Client: The target is an HNH endonuclease from Alphaproteobacteria.

Target sequence: MDKADMNVLERVKALITRLTPEPICDDCVTEKLGLSIRQHANHKTRELAGSHGFERRLDMCSICGATKKVIRHR

Starting binder: MSLYGLFLLAALAAVRRYAGRGGARAMRRVVLSVNRDVWRRARREHPPAEVERDKKLASKFVMSLFDLKSVEEVIEAIEEALRRA

Here is the predicted structure of the unmutated complex.
């Protein structure tokens, strides 16, 4: 993982943590952070889901209201 | 009144009810909770095109709250959005 990828992961983690405990979907993460398609928000949220306190599941996104894969921090 | 306007009214009422119980971070959580409940219900009761249009407006609004530092700023932001709705 290069420095640019580490910065994206840190930005994603910070956003989700600020939303605690509300779930957010990958598309809303992409939109809020201005991520490109190559920055792969879904890869970052899947990686975070391996960390203590992060949960990825099907639920309603607190931002856009769509039912899809979302991530939240407990 | 539009669905977006109804969301803003519900958010304002909720924030005003809880304004003495926390700071801006707590009020953002209140607004996010209202946002989730409103659009979950609206998807059952309204045409999809109307829901998606107004939901996009609400999404942009709730994301703007993350930069605000006081309860007063949150209330002012909701009131300003209502005037434009």
């Amino acid at each position: 993982m290069d420095k640019a990828d580490m910065n994206v992961l840190e930005r994603v983690k910070a956003l989700i943590t600020r939303l605690t405990p509300e779930p957010i979907c990958d598309d809303c993460v992409t939109e809020k952070l201005g991520l490109s398609i190559r920055q792969h928000a879904n890869h970052k949220t899947r990686e975070l889901a391996g960390s203590h306190g992060f949960e990825r599941r099907l639920d309603m996104c607190s931002i856009c209201g769509a039912t899809k894969k979302v991530i939240r921090h407990r | 009144m539009s669905l977006y306007g109804l969301f803003l009214l519900a958010a304002l009422a909720a924030v005003r009810r809880y304004a003495g119980r926390g700071g801006a971070r707590a009020m953002r959580r209140v607004v996010l909770s209202v946002n989730r409940d409103v659009w979950r219900r609206a998807r059952r009761e309204h045409p999809p095109a109307e829901v998606e249009r107004d939901k996009k407006l609400a999404s942009k609004f709730v994301m703007s709250l993350f930069d605000l530092k006081s309860v007063e700023e949150v209330i002012e932001a909701i009131e300003e959005a209502l005037r434009r709705a």

Consultant: Every structure and binding outcome here is a prediction from modeled complexes, not a measurement.

Client: Does the M63G variant show enhanced affinity over the starting binder?

Consultant: No, predicted affinity is diminished. Binder Met63, on helix 3, rests against target Leu15, Lys32 and Ile63. Glycine has no side chain to fill that space, which probably explains the loss, though the variant has no reliable pose.

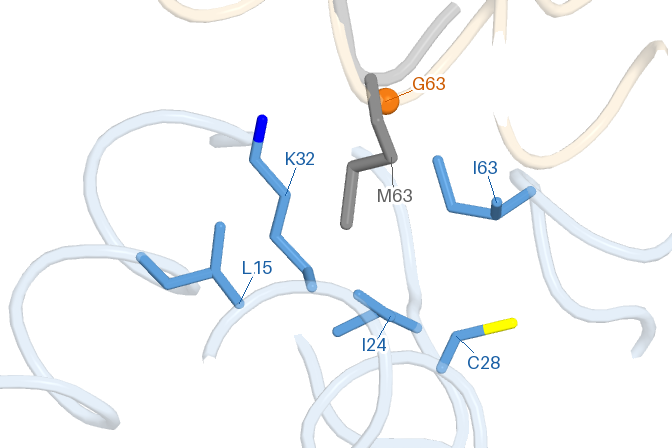
M63G near target Leu15, Lys32 and Ile63, with the old side chain gray, the new orange and target residues blue. Dashes in these pictures mark polar contacts in a single prediction; the discussion ignores those that don't recur across predictions.

Client: Up, down, or flat: binding after N35R+R43N+K55V+V62L?

Consultant: Down, in the prediction. Binder Asn35, Arg43 and Lys55 originally hydrogen-bond to the target backbone from Ser62 to Gly65, while binder Val62 grazes target Ile63. The new contacts are uncertain, and no single swap can take the blame.

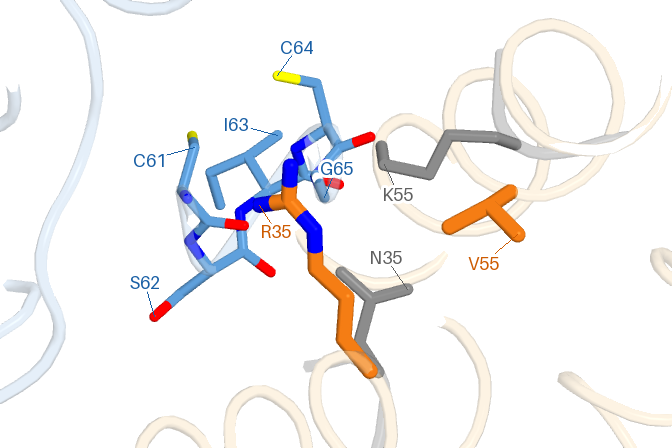
N35R and K55V, overlaid on the earlier pose, near target Cys61 through Gly65.

Client: Is R29F an upgrade?

Consultant: No, more of a predicted sidegrade. Binder Arg29, on helix 2, only brushes target Pro21, so there may be little to lose. The phenylalanine cannot be placed with confidence, and the starting binder stays.

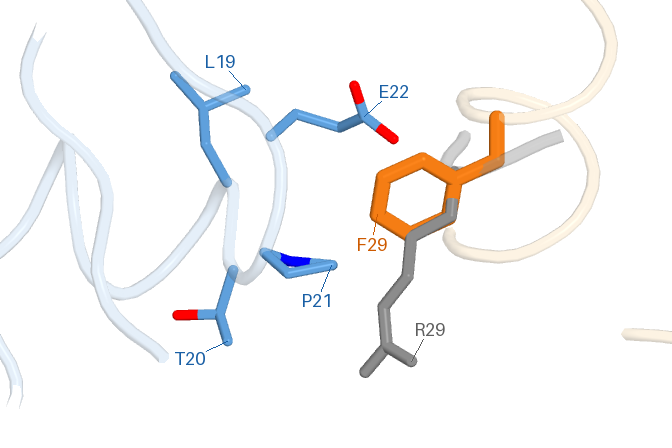
R29F near target Leu19 through Glu22.

Client: Is R43E harmful or helpful to the complex?

Consultant: Helpful, by a large predicted margin, making this the best design so far. On helix 2, binder Arg43 hydrogen-bonds to the backbone of target Gly65, whereas glutamate hardly reaches the target. Elsewhere, binder Trp39 gains contact with target Met60, binder Phe66 with target Lys32, and binder Lys55 bonds to target Gly65, although binder Ser59 and Met63 each lose a hydrogen bond. The benefit may come from the interface resettling.

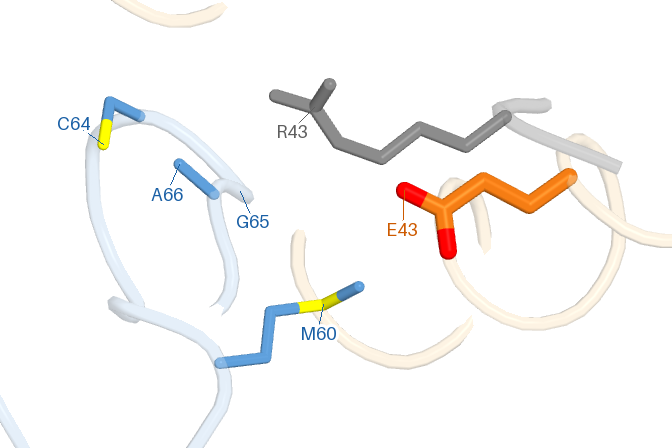
R43E near target Met60 and Gly65.

Client: Does R40K+E45R+K55Q+M63G do anything to binding at all?

Consultant: Yes, it is predicted to weaken it greatly, leaving no dependable pose. Beforehand, binder Arg40 touches target Met60, binder Lys55 bonds to target Gly65, and binder Glu45 has no steady partner. Removing binder Met63 is a plausible contributor, since that also hurts alone.

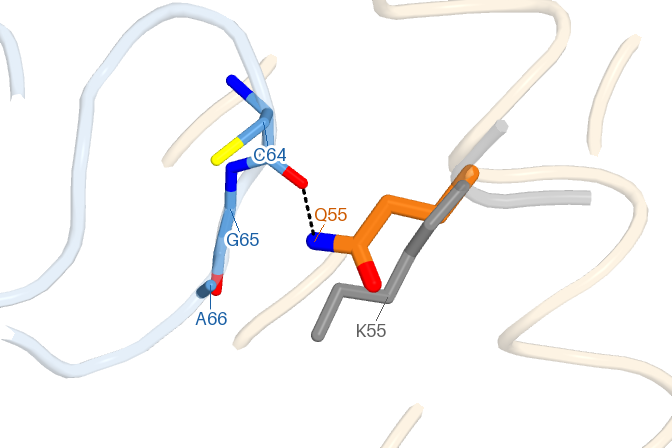
K55Q near target Cys64, Gly65 and Ala66.

Client: Would L32S disrupt binding?

Consultant: Yes, modeled binding is severely disrupted. Binder Leu32, on helix 2, nestles against target Glu22, Ser62 and Ile63. Serine's placement is unclear, but it is probably too small and polar to cover that patch.

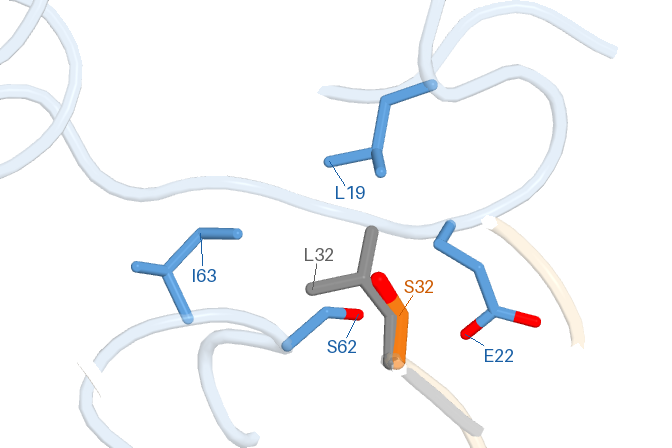
L32S near target Glu22, Ser62 and Ile63.

Client: Does S59N enhance affinity over the best design so far?

Consultant: No, expected affinity is sharply diminished. Binder Ser59, on helix 3, only skims target Ile63 and Cys64. The larger asparagine may crowd that loop, but without a trustworthy pose this is a guess.

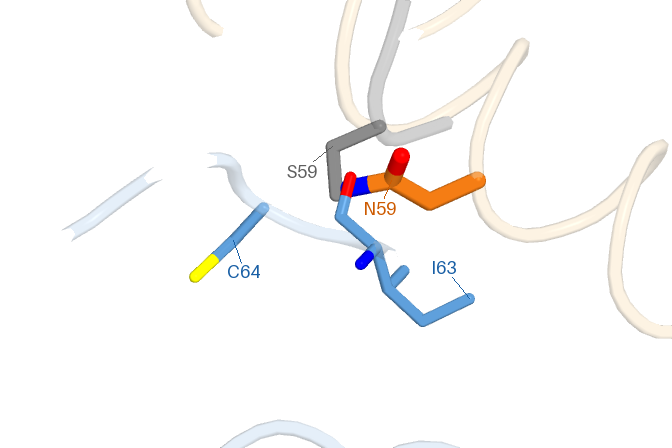
S59N near target Ile63 and Cys64.

Client: Is binding up, down, or flat after R40K?

Consultant: Flat, as computed, so binder Arg40 stays. Either side chain leans on target Met60 from helix 2, suggesting that one long, positive residue can stand in for the other.

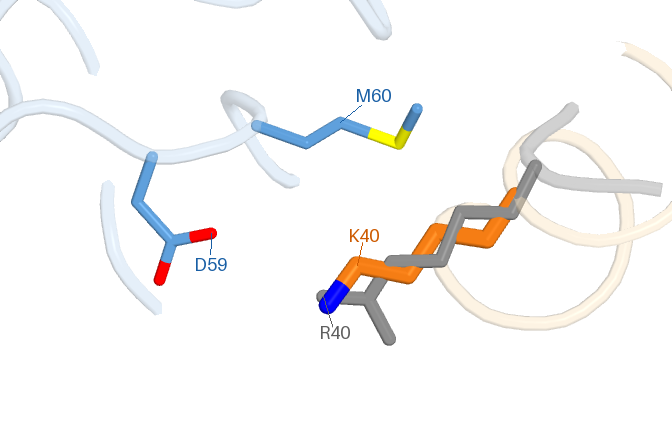
R40K near target Asp59 and Met60.

Client: Is V62I an upgrade?

Consultant: Yes, a predicted upgrade, and it carries forward. Both residues meet target Ile63 from helix 3, and isoleucine's extra carbon may subtly shift the fit. Binder Arg29 gains a hydrogen bond to the backbone of target Arg18, binder Leu32 reaches target Leu19, and binder Arg28 no longer sits close to the like-charged target Arg18.

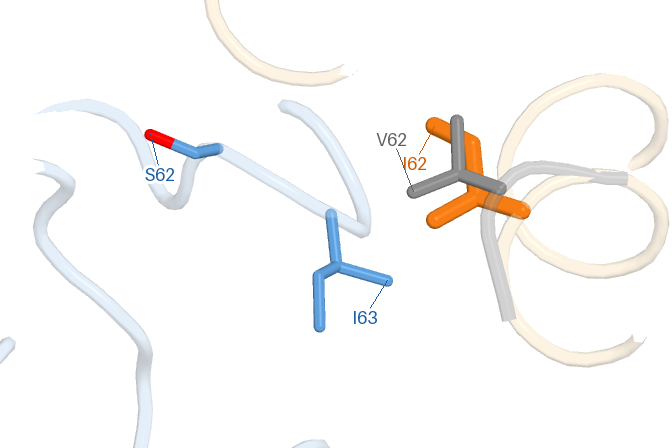
V62I near target Ser62 and Ile63.

Client: Is F66D harmful or helpful?

Consultant: Neither; it is predicted to be roughly neutral. Binder Phe66, on helix 3, covers target Leu19, Lys32 and Ile63. Aspartate instead forms a salt bridge with that lysine, while binder Leu32 loses target Leu19. The charge pair may offset the lost packing. The phenylalanine stays.

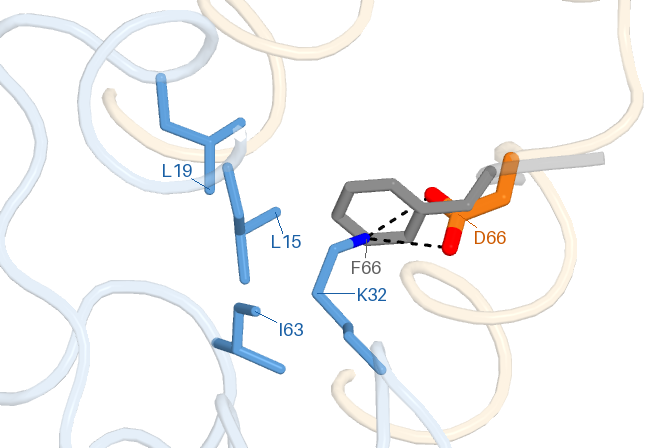
F66D near target Leu19, Lys32 and Ile63.

Client: Does M63N do anything to binding?

Consultant: Yes, it greatly weakens predicted binding. Binder Met63 lies against target Cys28, Glu31, Lys32 and Ile63. Asparagine offers only a backbone hydrogen bond to that lysine, and a new salt bridge from binder Arg36 to target Glu22 does not compensate. As with glycine, a long nonpolar side chain seems to be missed.

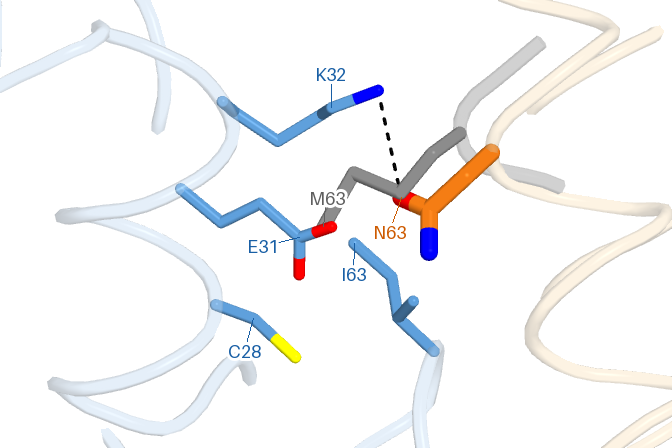
M63N near target Cys28, Glu31, Lys32 and Ile63.

Client: Would R25D disrupt binding?

Consultant: No, it enhances modeled binding and is kept. Binder Arg25, on helix 2, presses against target Arg18, putting two positive charges together. Aspartate turns that repulsion into a salt bridge, the likely source of the gain.

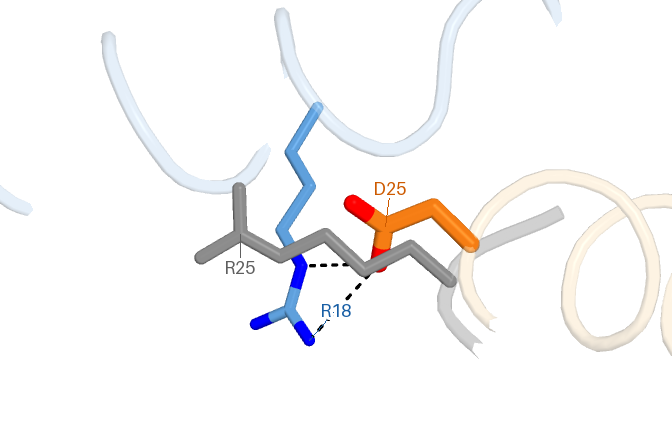
R25D near target Arg18.

Client: Does the R21T+R40K+E43K+K55Q variant show enhanced affinity?

Consultant: No, predicted affinity is much diminished. Binder position 21 has no steady contact either way. Binder Lys40 lacks arginine's salt bridge to target Asp59, binder Lys43 engages target Met60 and Gly65, and binder Gln55 bonds to the backbone of target Cys64 instead of Gly65. Binder Arg36 also loses target Pro23. Restoring positive charge at binder position 43 may undo the earlier gain, but these swaps cannot be separated.

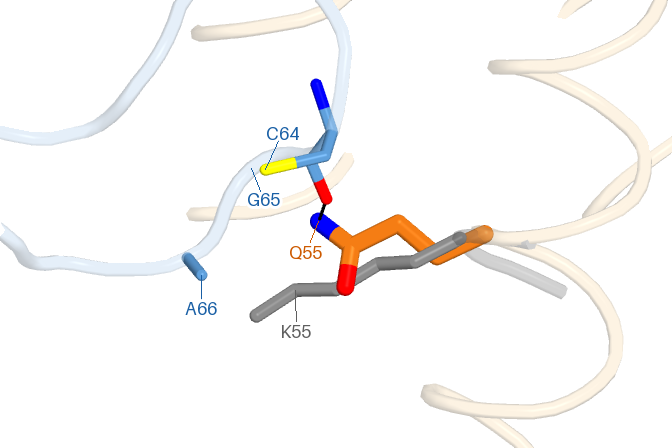
K55Q beside target Cys64, Gly65 and Ala66.

Client: Up, down, or flat after Y18N+R28L+D67S+E72R?

Consultant: Up, by prediction, and all four carry forward. On helix 2, binder Arg28 is again near the positive target Arg18, whereas leucine settles against target Leu19. Binder Phe66 gains target Leu15, while binder Arg29 loses a backbone bond to target Thr20. The other three positions make no lasting target contact. Trading repulsion for nonpolar packing could explain the gain, though no variant isolates it.

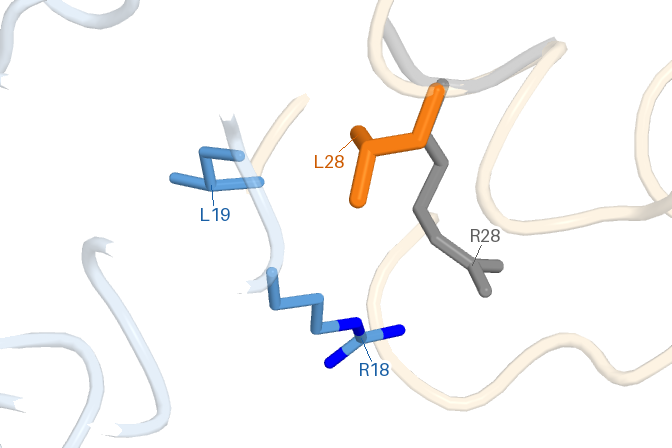
R28L near target Arg18 and Leu19.

Client: Is D37R+S67P+V74H+A77R an upgrade?

Consultant: No, a computed sidegrade, and it is not kept. These binder positions, on helix 2, a loop and helix 4, have no stable target contact before or after, which probably explains the indifference.

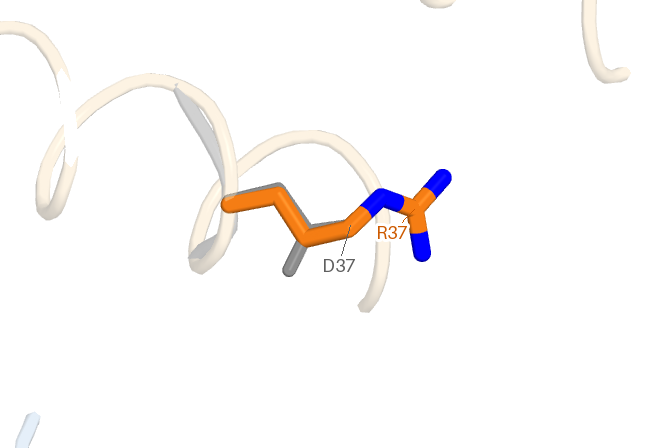
D37R, with no target residue close enough to draw.

Client: Is R29W harmful or helpful?

Consultant: Harmful, in the model. Binder Arg29 now bonds to the backbone of target Arg18 and touches target Leu19. Tryptophan lies against target Pro21 and Glu22 instead, and binder Arg36 gains a salt bridge to that glutamate. The arginine at 29 seems to have more to lose than when phenylalanine replaces it in the starting binder.

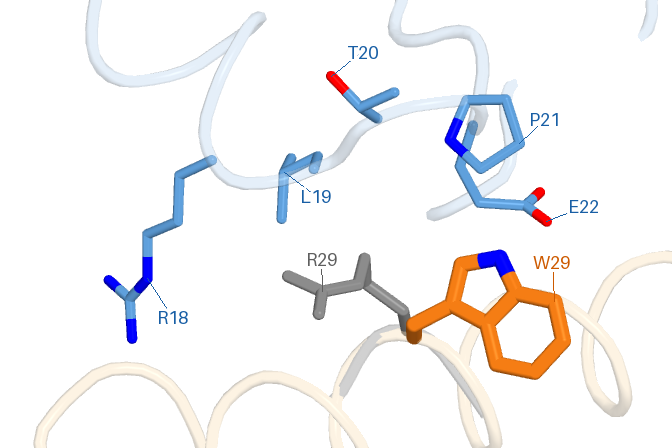
R29W near target Arg18 through Glu22.

Client: Does I62S do anything to binding at all?

Consultant: Not really, it is predicted to be neutral, so binder Ile62 stays. Serine gives up the contact with target Ile63 at no clear cost. The contacts do not explain why isoleucine beats valine yet ties with serine.

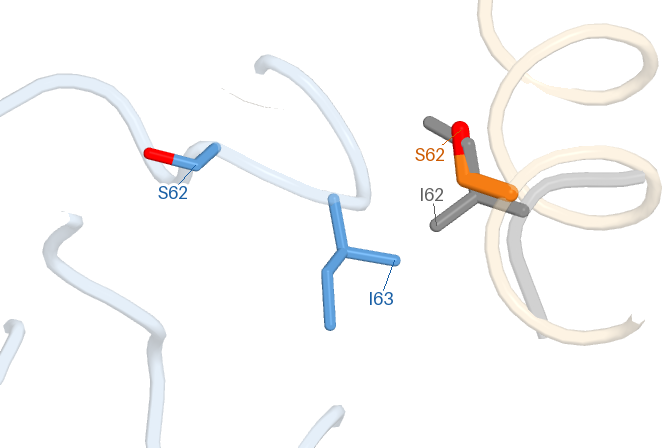
I62S near target Ser62 and Ile63.

Client: Which design is best overall?

Consultant: The one carrying Y18N+R25D+R28L+R43E+V62I+D67S+E72R. It is predicted to bind far better than the start, with a confidently modeled interface.

Final binder: MSLYGLFLLAALAAVRRNAGRGGADAMLRVVLSVNRDVWRRAEREHPPAEVERDKKLASKFIMSLFSLKSVREVIEAIEEALRRA

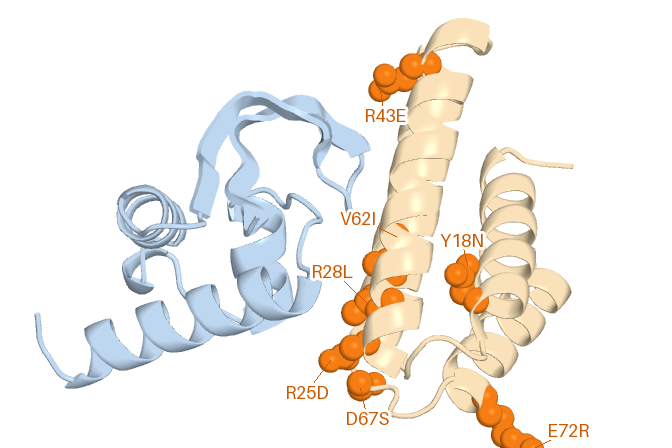
The final complex, with the target pale blue, the binder pale orange and side chains that differ from the start as orange spheres.

Client: What does this target want from a binder?

Consultant: The predictions favor nonpolar packing from helices 2 and 3 around target Leu19 and Ile63. Binder Leu32 and Met63 have the clearest support, with Leu28 alongside and Trp39 covering target Met60. Binder positions 62 and 66 tolerate the polar swaps tried.

Around that core, the favored design pairs binder Asp25 with target Arg18, and binder Arg36 and Arg40 with target Asp59. Binder Arg29, Asn35 and Lys55 hydrogen-bond to the target backbone, though the last two are never swapped alone.

On the binder, the predictions also favor a small serine at 59 and glutamate over arginine at 43. They argue against shrinking Leu32 or Met63, putting tryptophan at 29, or facing target Arg18 with another positive charge.